# Nanobody variants against a Rhodotorula GSKIP domain protein

The target was a GSKIP domain-containing protein from the yeast Rhodotorula, possibly a single domain of it.

Target sequence: MPSTFAAGELEQALSEIPWGIRTHQLLPDDPSTPSAARAEIALLDDDESAVSVACAESGWAIVGSRGRCMKPGRSFDTLDDLLLAISPAFETARINKLMEKLAGVAQERGERAHDLHDEGPEAAHAP

Starting nanobody: QVKLQESGGGLVQPGGSLRLSCASSVPLSSFLANGWYRQAPGKQRELVAGIHSDGTTTYADSVKGRFTISRDDAKNTVFLQMNSLTTEDTAVYYCNAIERRRGRDYFYWGQGTQVTVSS

Predicted structure:
């Protein structure tokens, strides 16, 4: 049985990077590694490339691939590190996501007041 | 209360270099991303360079290869190294920080530092 930790970590990590992958699918438990949670990730790089990953307390590992050949058995501290190692399209998407966020801030014409909740450092007015 | 303070601006000749600093009153680990922006007279404020908490950087096309953004967590300071300056780089330079809390983004701006590139 995969631990609650591994399944939770897998789902959380996948939920944070939809912009960097084509799609994902959770995989059934592997009897040979019962403490790990697994998923298949379709990569942005092309229509055929996918990687199967396992998440355990020891980290993240590649456990299979399709399309572009990826060597199994490598271990990574994070899903991001794993994807950066094998997916140039993921790296590009990550840079583009940062650009989108930062460019949006540049286009801000004025500080909106946020007097109902915590607010930024600038004095504010009602929205 | 987060405060950002720019320094290092001034007058420099074309081809010269400047290093801008943005000191933060809180640890840089509090921020999702940091950016340097500039605004020339009569123009919109534009992104110059950005750095994500994971170390990923991005640059405006007009400054690629000449400017480098970096951060020093021990000093709570973000830097912009500007080399090969031209008169087109004359502007007020602002630092910015983005903090993400529970899915919301909060923005903090410094007051700006003037960079003038002139013979």
């Amino acid at each position: 049985m995969p631990s609650t930790f591994a399944a939770g970590e897998l789902e959380q990590a996948l939920s944070e990077i939809p912009w960097g992958i084509r799609t994902h699918q959770l995989l059934p438990d592997d009897p040979s590694t019962p403490s790990a949670a697994r998923a298949e990730i379709a990569l942005l790089d092309d229509d055929e490339s996918a990687v199967s990953v396992a998440c355990a307390e020891s980290g993240w590992a590649i456990v299979g691939s399709r399309g572009r050949c990826m060597k199994p058995g490598r271990s990574f501290d994070t899903l991001d590190d794993l994807l950066l190692a094998i997916s140039p399209a993921f790296e590009t998407a990550r840079i583009n996501k940062l650009m989108e966020k930062l460019a949006g801030v540049a286009q801000e014409r004025g500080e909106r007041a946020h007097d109902l909740h915590d607010e930024g450092p600038e004095a504010a007015h009602a929205p | 209360q987060v405060k950002l303070q720019e320094s290092g601006g001034g007058l420099v000749q074309p081809g010269g270099s400047l290093r801008l600093s943005c000191a933060s009153s809180v640890p840089l680990s509090s921020f999702l991303a940091n950016g340097w922006y500039r605004q020339a007279p009569g123009k919109q404020r534009e992104l110059v360079a950005g750095i994500h908490s994971d170390g990923t950087t991005t640059y405006a096309d007009s400054v690629k290869g000449r400017f480098t953004i970096s951060r020093d967590d021990a000093k709570n300071t973000v830097f912009l190294q500007m080399n090969s300056l031209t008169t087109e780089d004359t502007a007020v330079y602002y630092c910015n920080a983005i903090e993400r809390r529970r899915g919301r983004d909060y923005f903090y701006w410094g007051q700006g530092t003037q960079v003038t590139v002139s013979s």

The site comprised helical target residues from D80 to A106 and loop residues between Q107 and D118. Numbering is sequential along each chain, with no antibody scheme applied. Every structure and binding effect was computed, and none was measured. Each variant was built on the template, the best design so far. The first template, the starting nanobody, had no reliable pose.

## The flanks of CDR3

On this prediction, the binder swap I98V would make binding weaker. Valine is one methyl group shorter than isoleucine, but neither design docked reliably, so contacts could not explain the drop. I98 stayed.

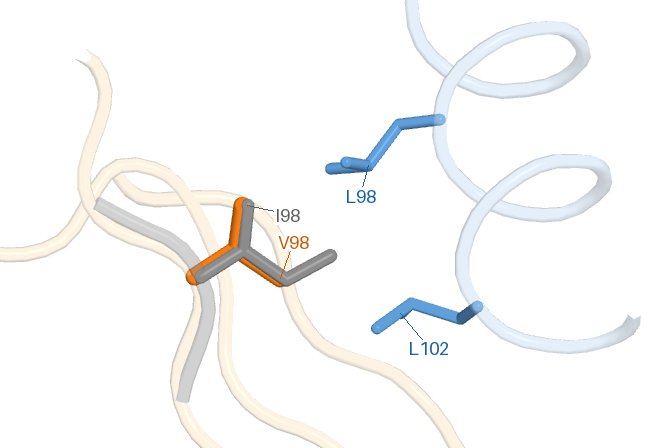
Binder I98V near target L98 and L102, with the earlier binder laid onto the new pose (old side chain gray, new orange, target residues blue). Here and below, any dashes link polar atoms that lie close in one sampled model; the description keeps to bonds found in a majority of the models.

Y108F against the template was a tie in predicted binding. Removing the binder's tyrosine hydroxyl left the pose unresolved, and the swap was not kept.

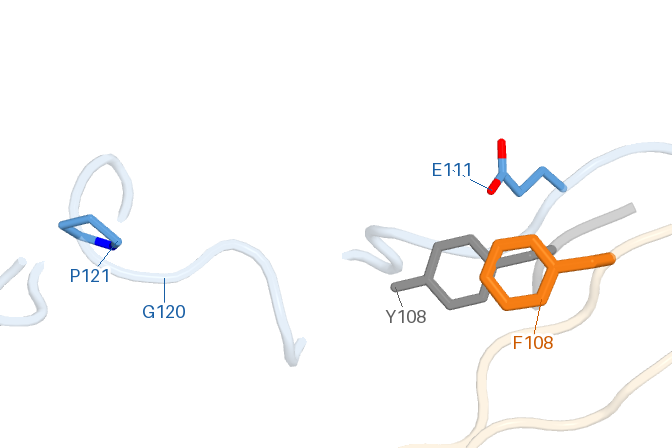
Binder Y108F with target E111, G120 and P121.

## CDR2 and its partners along the helix

Bearing T58G, the binder was predicted to bind far more strongly. A pose emerged, with its CDR2 residue G58 grazing target I95, L98 and M99. Glycine offers almost no packing surface, so removing threonine probably let the binder approach this hydrophobic face, or adopt a more suitable backbone shape. This variant became the template.

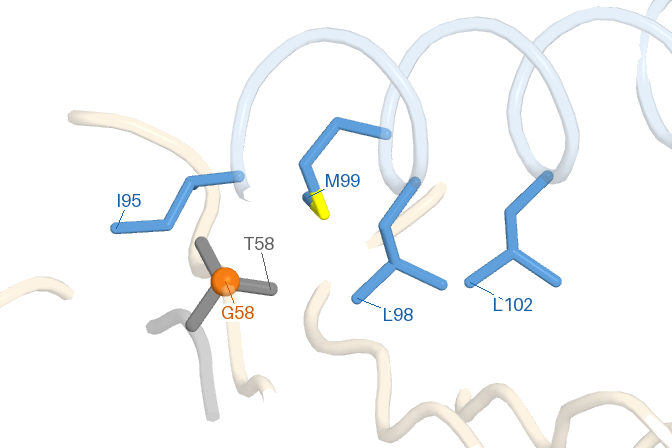
Binder T58G with target I95, L98, M99 and L102.

The variant with T56Y and F107I was set against the template, and its predicted binding was superior. Binder T56 had hydrogen-bonded to target R94 and packed against R94 and I95. Tyrosine gave up that bond but extended the packing to L98. In CDR3, isoleucine rested on target V105 as phenylalanine had, while binder D54 lost its salt bridge to R94. Broader nonpolar contact may have outweighed the polar losses, though neither swap was tested alone. Both were carried forward.

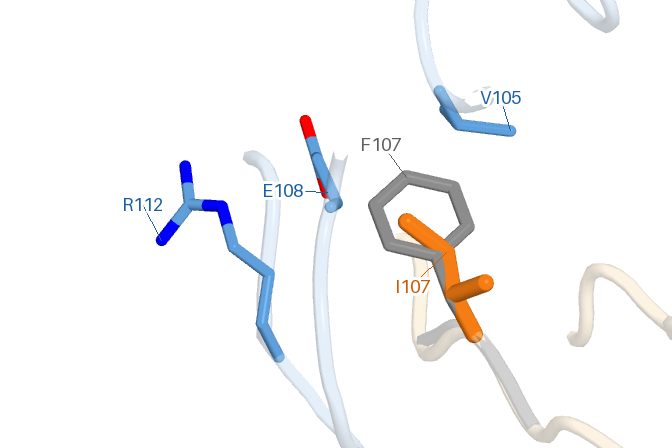
Binder F107I with target V105, E108 and R112, the earlier binder laid onto the new pose.

Together, G50S and Y56D would weaken binding, according to the model. The binder took a different pose. Its G50 had skimmed target L98, M99 and L102, whereas serine packed on M99 alone. Aspartate lost the tyrosine's contacts with R94, I95 and L98 and only brushed target T92. A short, charged side chain probably suited that patch poorly, but the serine could have contributed. Neither was kept.

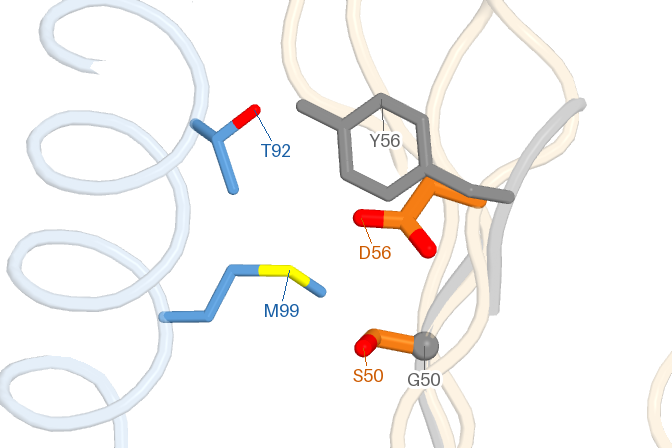
Binder Y56D and G50S with target T92 and M99, the earlier binder laid onto the new pose.

For G58V with D105Y, the predicted advantage went to the template by a wide margin. No dependable pose remained. Valine put a branched side chain back beside target I95, L98 and M99, and tyrosine removed the charge behind binder D105's salt bridge to target K101. Either could have been responsible, and both were dropped.

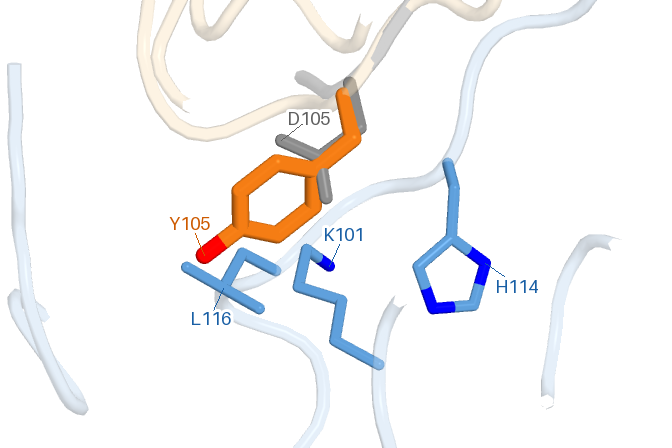
Binder D105Y with target K101, H114 and L116, the variant laid onto the earlier pose.

Carrying H52V and I107K, the binder was expected to bind far less strongly, and it could not be placed with confidence. In the template, binder H52 packed against target L98 and binder I107 against target V105. The swaps removed a ring from one contact and brought charge to the other, and their effects could not be separated. The template stood.

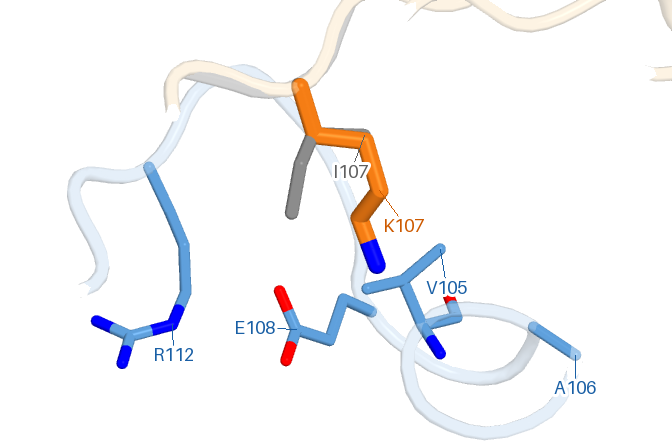
Binder I107K with target V105, A106, E108 and R112, the variant laid onto the earlier pose.

## The framework face and the loop edges

The variant with N96V and R104L proved inferior in computed binding. Binder position 96 stayed in light contact with target L102 and V105, while position 104 lost its faint contact with target D115.

The pose also slid. Binder A33 picked up target L102, and binder Y37 traded packing on L102 for V105 and a hydrogen bond to the target's A103 backbone. Binder Q44 lost its packing on target Q107, and R45 its hydrogen bond to the target's A106 backbone. These framework losses may have outweighed the gains. The pair was discarded.

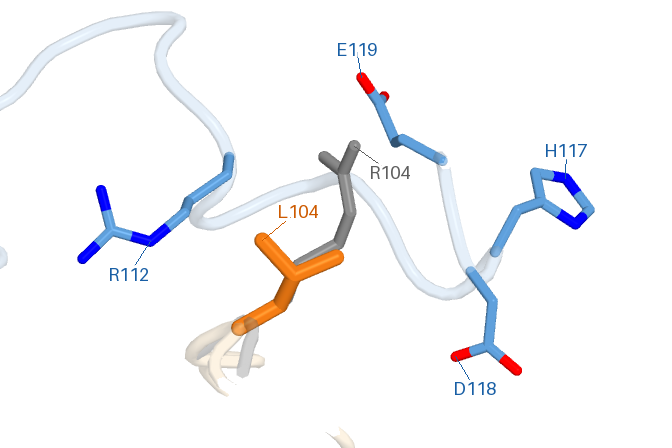
Binder R104L with target R112, H117, D118 and E119, the earlier binder laid onto the new pose.

On this prediction, D54S with Y56V would strengthen binding. Binder D54 had held no lasting contact, and serine lightly met target L84. Valine kept the packing on target R94 and I95 and exchanged L98 for L84. As the pose shifted, binder H52 also packed against R94. The smaller side chains may have seated CDR2 better, and shedding a negative charge near the target's acidic residues may have helped. The credit belonged to the pair, and this variant became the template.

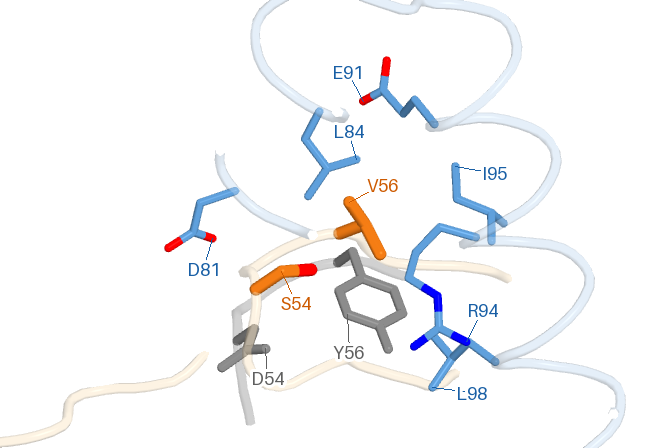
Binder Y56V and D54S with target D81, L84, E91, R94, I95 and L98.

R102S against the template came out level in predicted binding. Neither side chain at this CDR3 position made steady contact with the target, which probably explained why losing the charge mattered little. Binder R102 stayed.

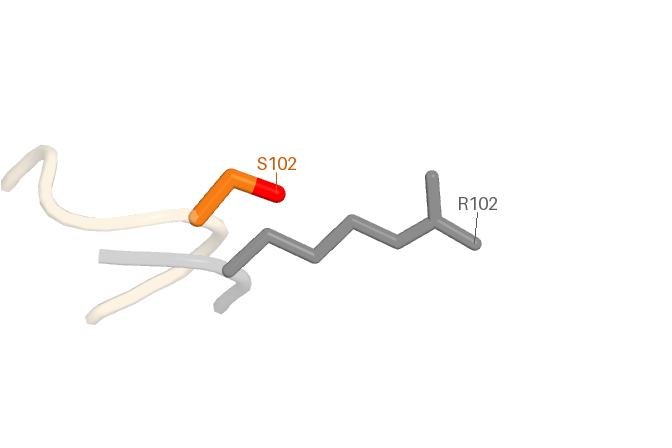
Binder R102S, with no target residue near enough to draw.

With G103D, the binder was modelled to bind with about the same strength. Neither glycine nor aspartate engaged the target consistently, so this part of CDR3 appeared to have room for a charged side chain. The swap was not adopted.

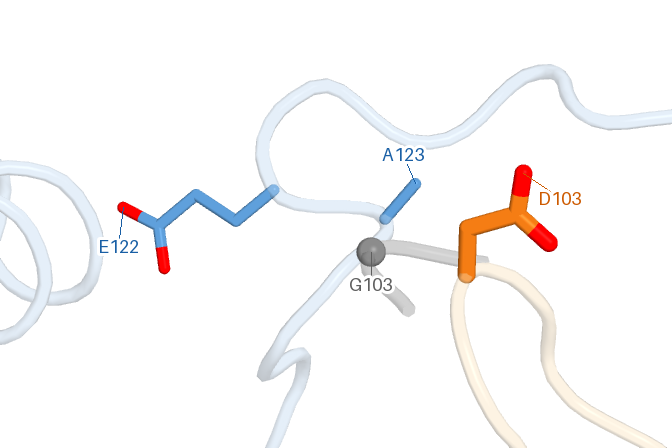
Binder G103D with target E122 and A123.

## The helix face and the CDR3 rim

The G58F variant was far inferior to the template in predicted binding. Binder G58 had lain just against target I95, L98 and M99, and with phenylalanine no credible pose was found. The ring matched these hydrophobic neighbors chemically but probably had no room. Glycine stayed.

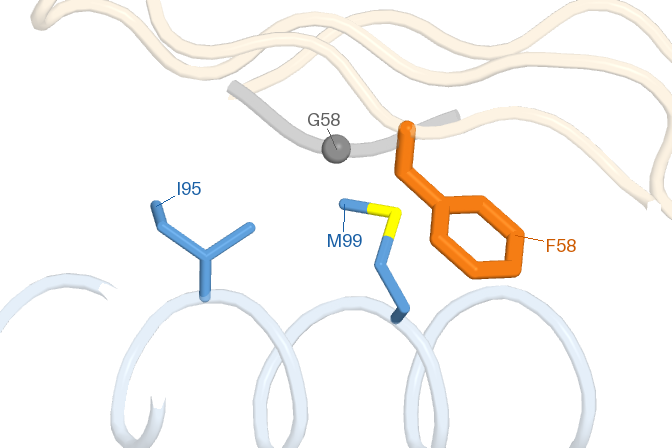
Binder G58F with target I95 and M99.

S54A with R104P would make little difference to binding, on this prediction. Binder A54 brushed target D80 and D81 as well as L84, which serine had already reached. Proline gave up the arginine's light contacts with target L116, H117 and D118. Binder R100 also ceased to sit near the like charge of target K101. These changes were either minor or offsetting, and the template was retained.

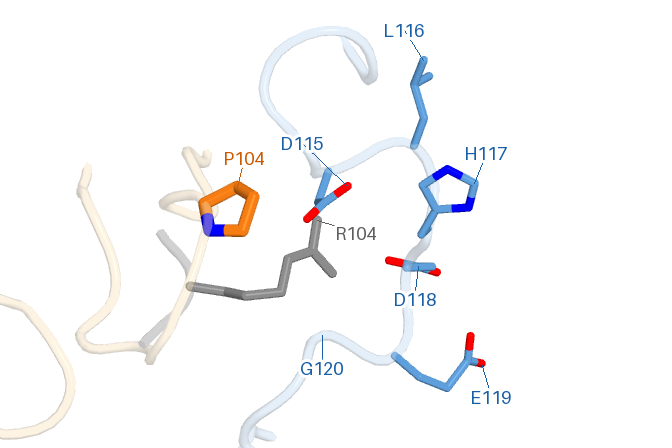
Binder R104P with the target stretch from D115 to G120.

For G35M, the predicted advantage lay heavily with the template. Binder G35, in CDR1, had just reached target L102, and the methionine variant had no trustworthy pose. The long side chain may have filled space that L102 needed, or disturbed the nanobody itself. It was not kept.

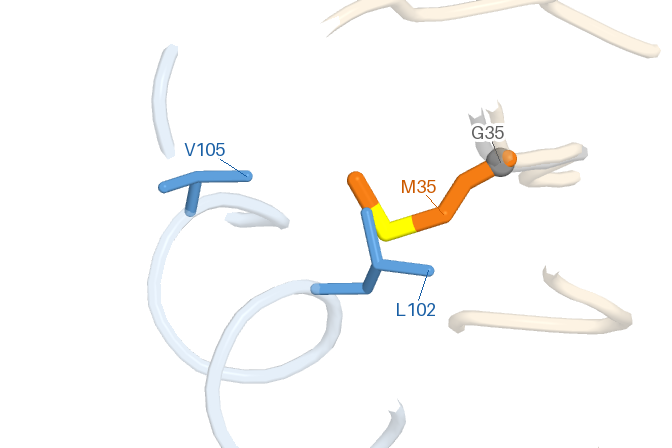
Binder G35M with target L102 and V105, the variant laid onto the earlier pose.

Bearing G58S, the binder was predicted to bind far less strongly. Of glycine's three target neighbors, serine grazed only M99, and the pose moved. Binder H52 switched its packing from target R94 to I95, and binder V56 lost target L84. Binder R100 left target K101 for a salt bridge with D80, which did not rescue the variant. Even a small side chain seemed too much at position 58, so glycine remained.

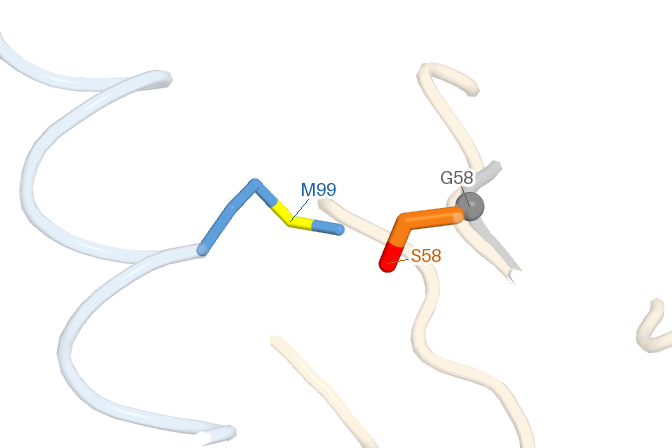
Binder G58S with target M99, the earlier binder laid onto the new pose.

The variant with G103A and I107T was indistinguishable from the template in computed binding. Binder position 103 still had no stable contact. Threonine packed on target V105 as isoleucine had, perhaps because it is similarly branched and retains a methyl group. Neither swap was carried forward.

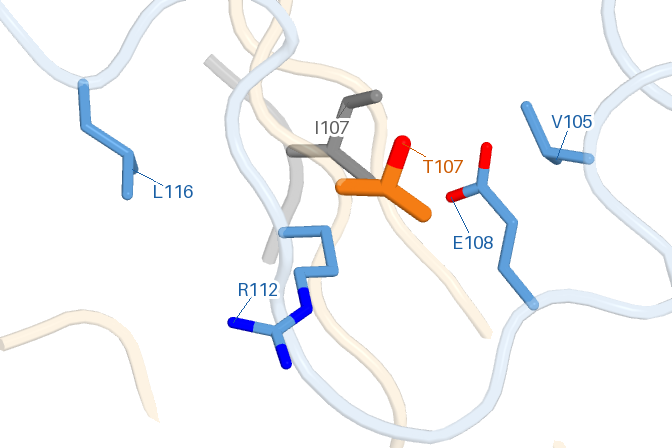
Binder I107T with target V105, E108, R112 and L116.

In the model, R104N would leave binding about the same. The binder's glancing contacts with target L116, H117 and D118 gave way to one with H114, suggesting that this rim contributed little. The template was unchanged.

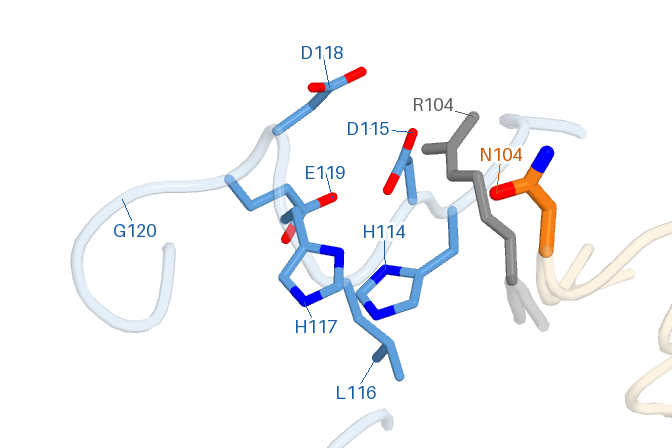
Binder R104N with the target stretch from H114 to G120.

## The assembled interface

The best design was the template that followed D54S and Y56V. It differed from the start by D54S, T56V, T58G and F107I and was predicted to bind far better, with moderate confidence in its interface.

Final nanobody: QVKLQESGGGLVQPGGSLRLSCASSVPLSSFLANGWYRQAPGKQRELVAGIHSSGVTGYADSVKGRFTISRDDAKNTVFLQMNSLTTEDTAVYYCNAIERRRGRDYIYWGQGTQVTVSS

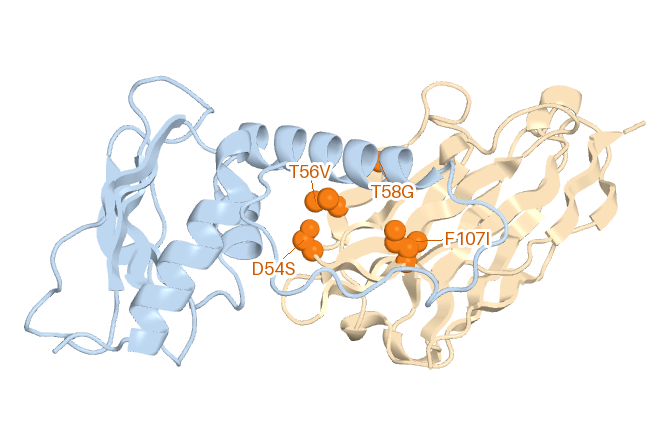
The final complex, with the target pale blue, the binder pale orange and side chains that differ from the start as orange spheres.

## What the target wants

The predictions favored covering the target's hydrophobic helix face, from I95 to A106, with framework as well as loops. Binder Y37, L47 and W109 supplied large, mostly nonpolar side chains over target M99, L102, A103 and A106, and binder Q44 packed on target Q107. Binder Y37 hydrogen-bonded to the target backbone at L102, and R45 did so at A106 and E108. These framework residues were never varied, so their roles rested on the modelled pose.

In CDR2, the clearest preference was glycine at 58, where threonine, serine and phenylalanine all fared far worse. The best design paired a compact hydrophobe at 56, against target L84, R94 and I95, with a small neutral residue at 54. Its H52 hydrogen-bonded to target R94 and packed on R94 and L98.

In CDR3, the predictions favored I98 over valine, and it ended up against target K101 and L102. Binder D105 provided an acidic partner for K101, and an uncharged residue at 107 covered target V105. Binder positions 102 to 104 were comparatively tolerant.

The predictions argued against any side chain at binder position 58 and against bulk at 35. Less firmly, since these swaps came in pairs, they discouraged charge at 56 or 107 and the loss of H52 or D105.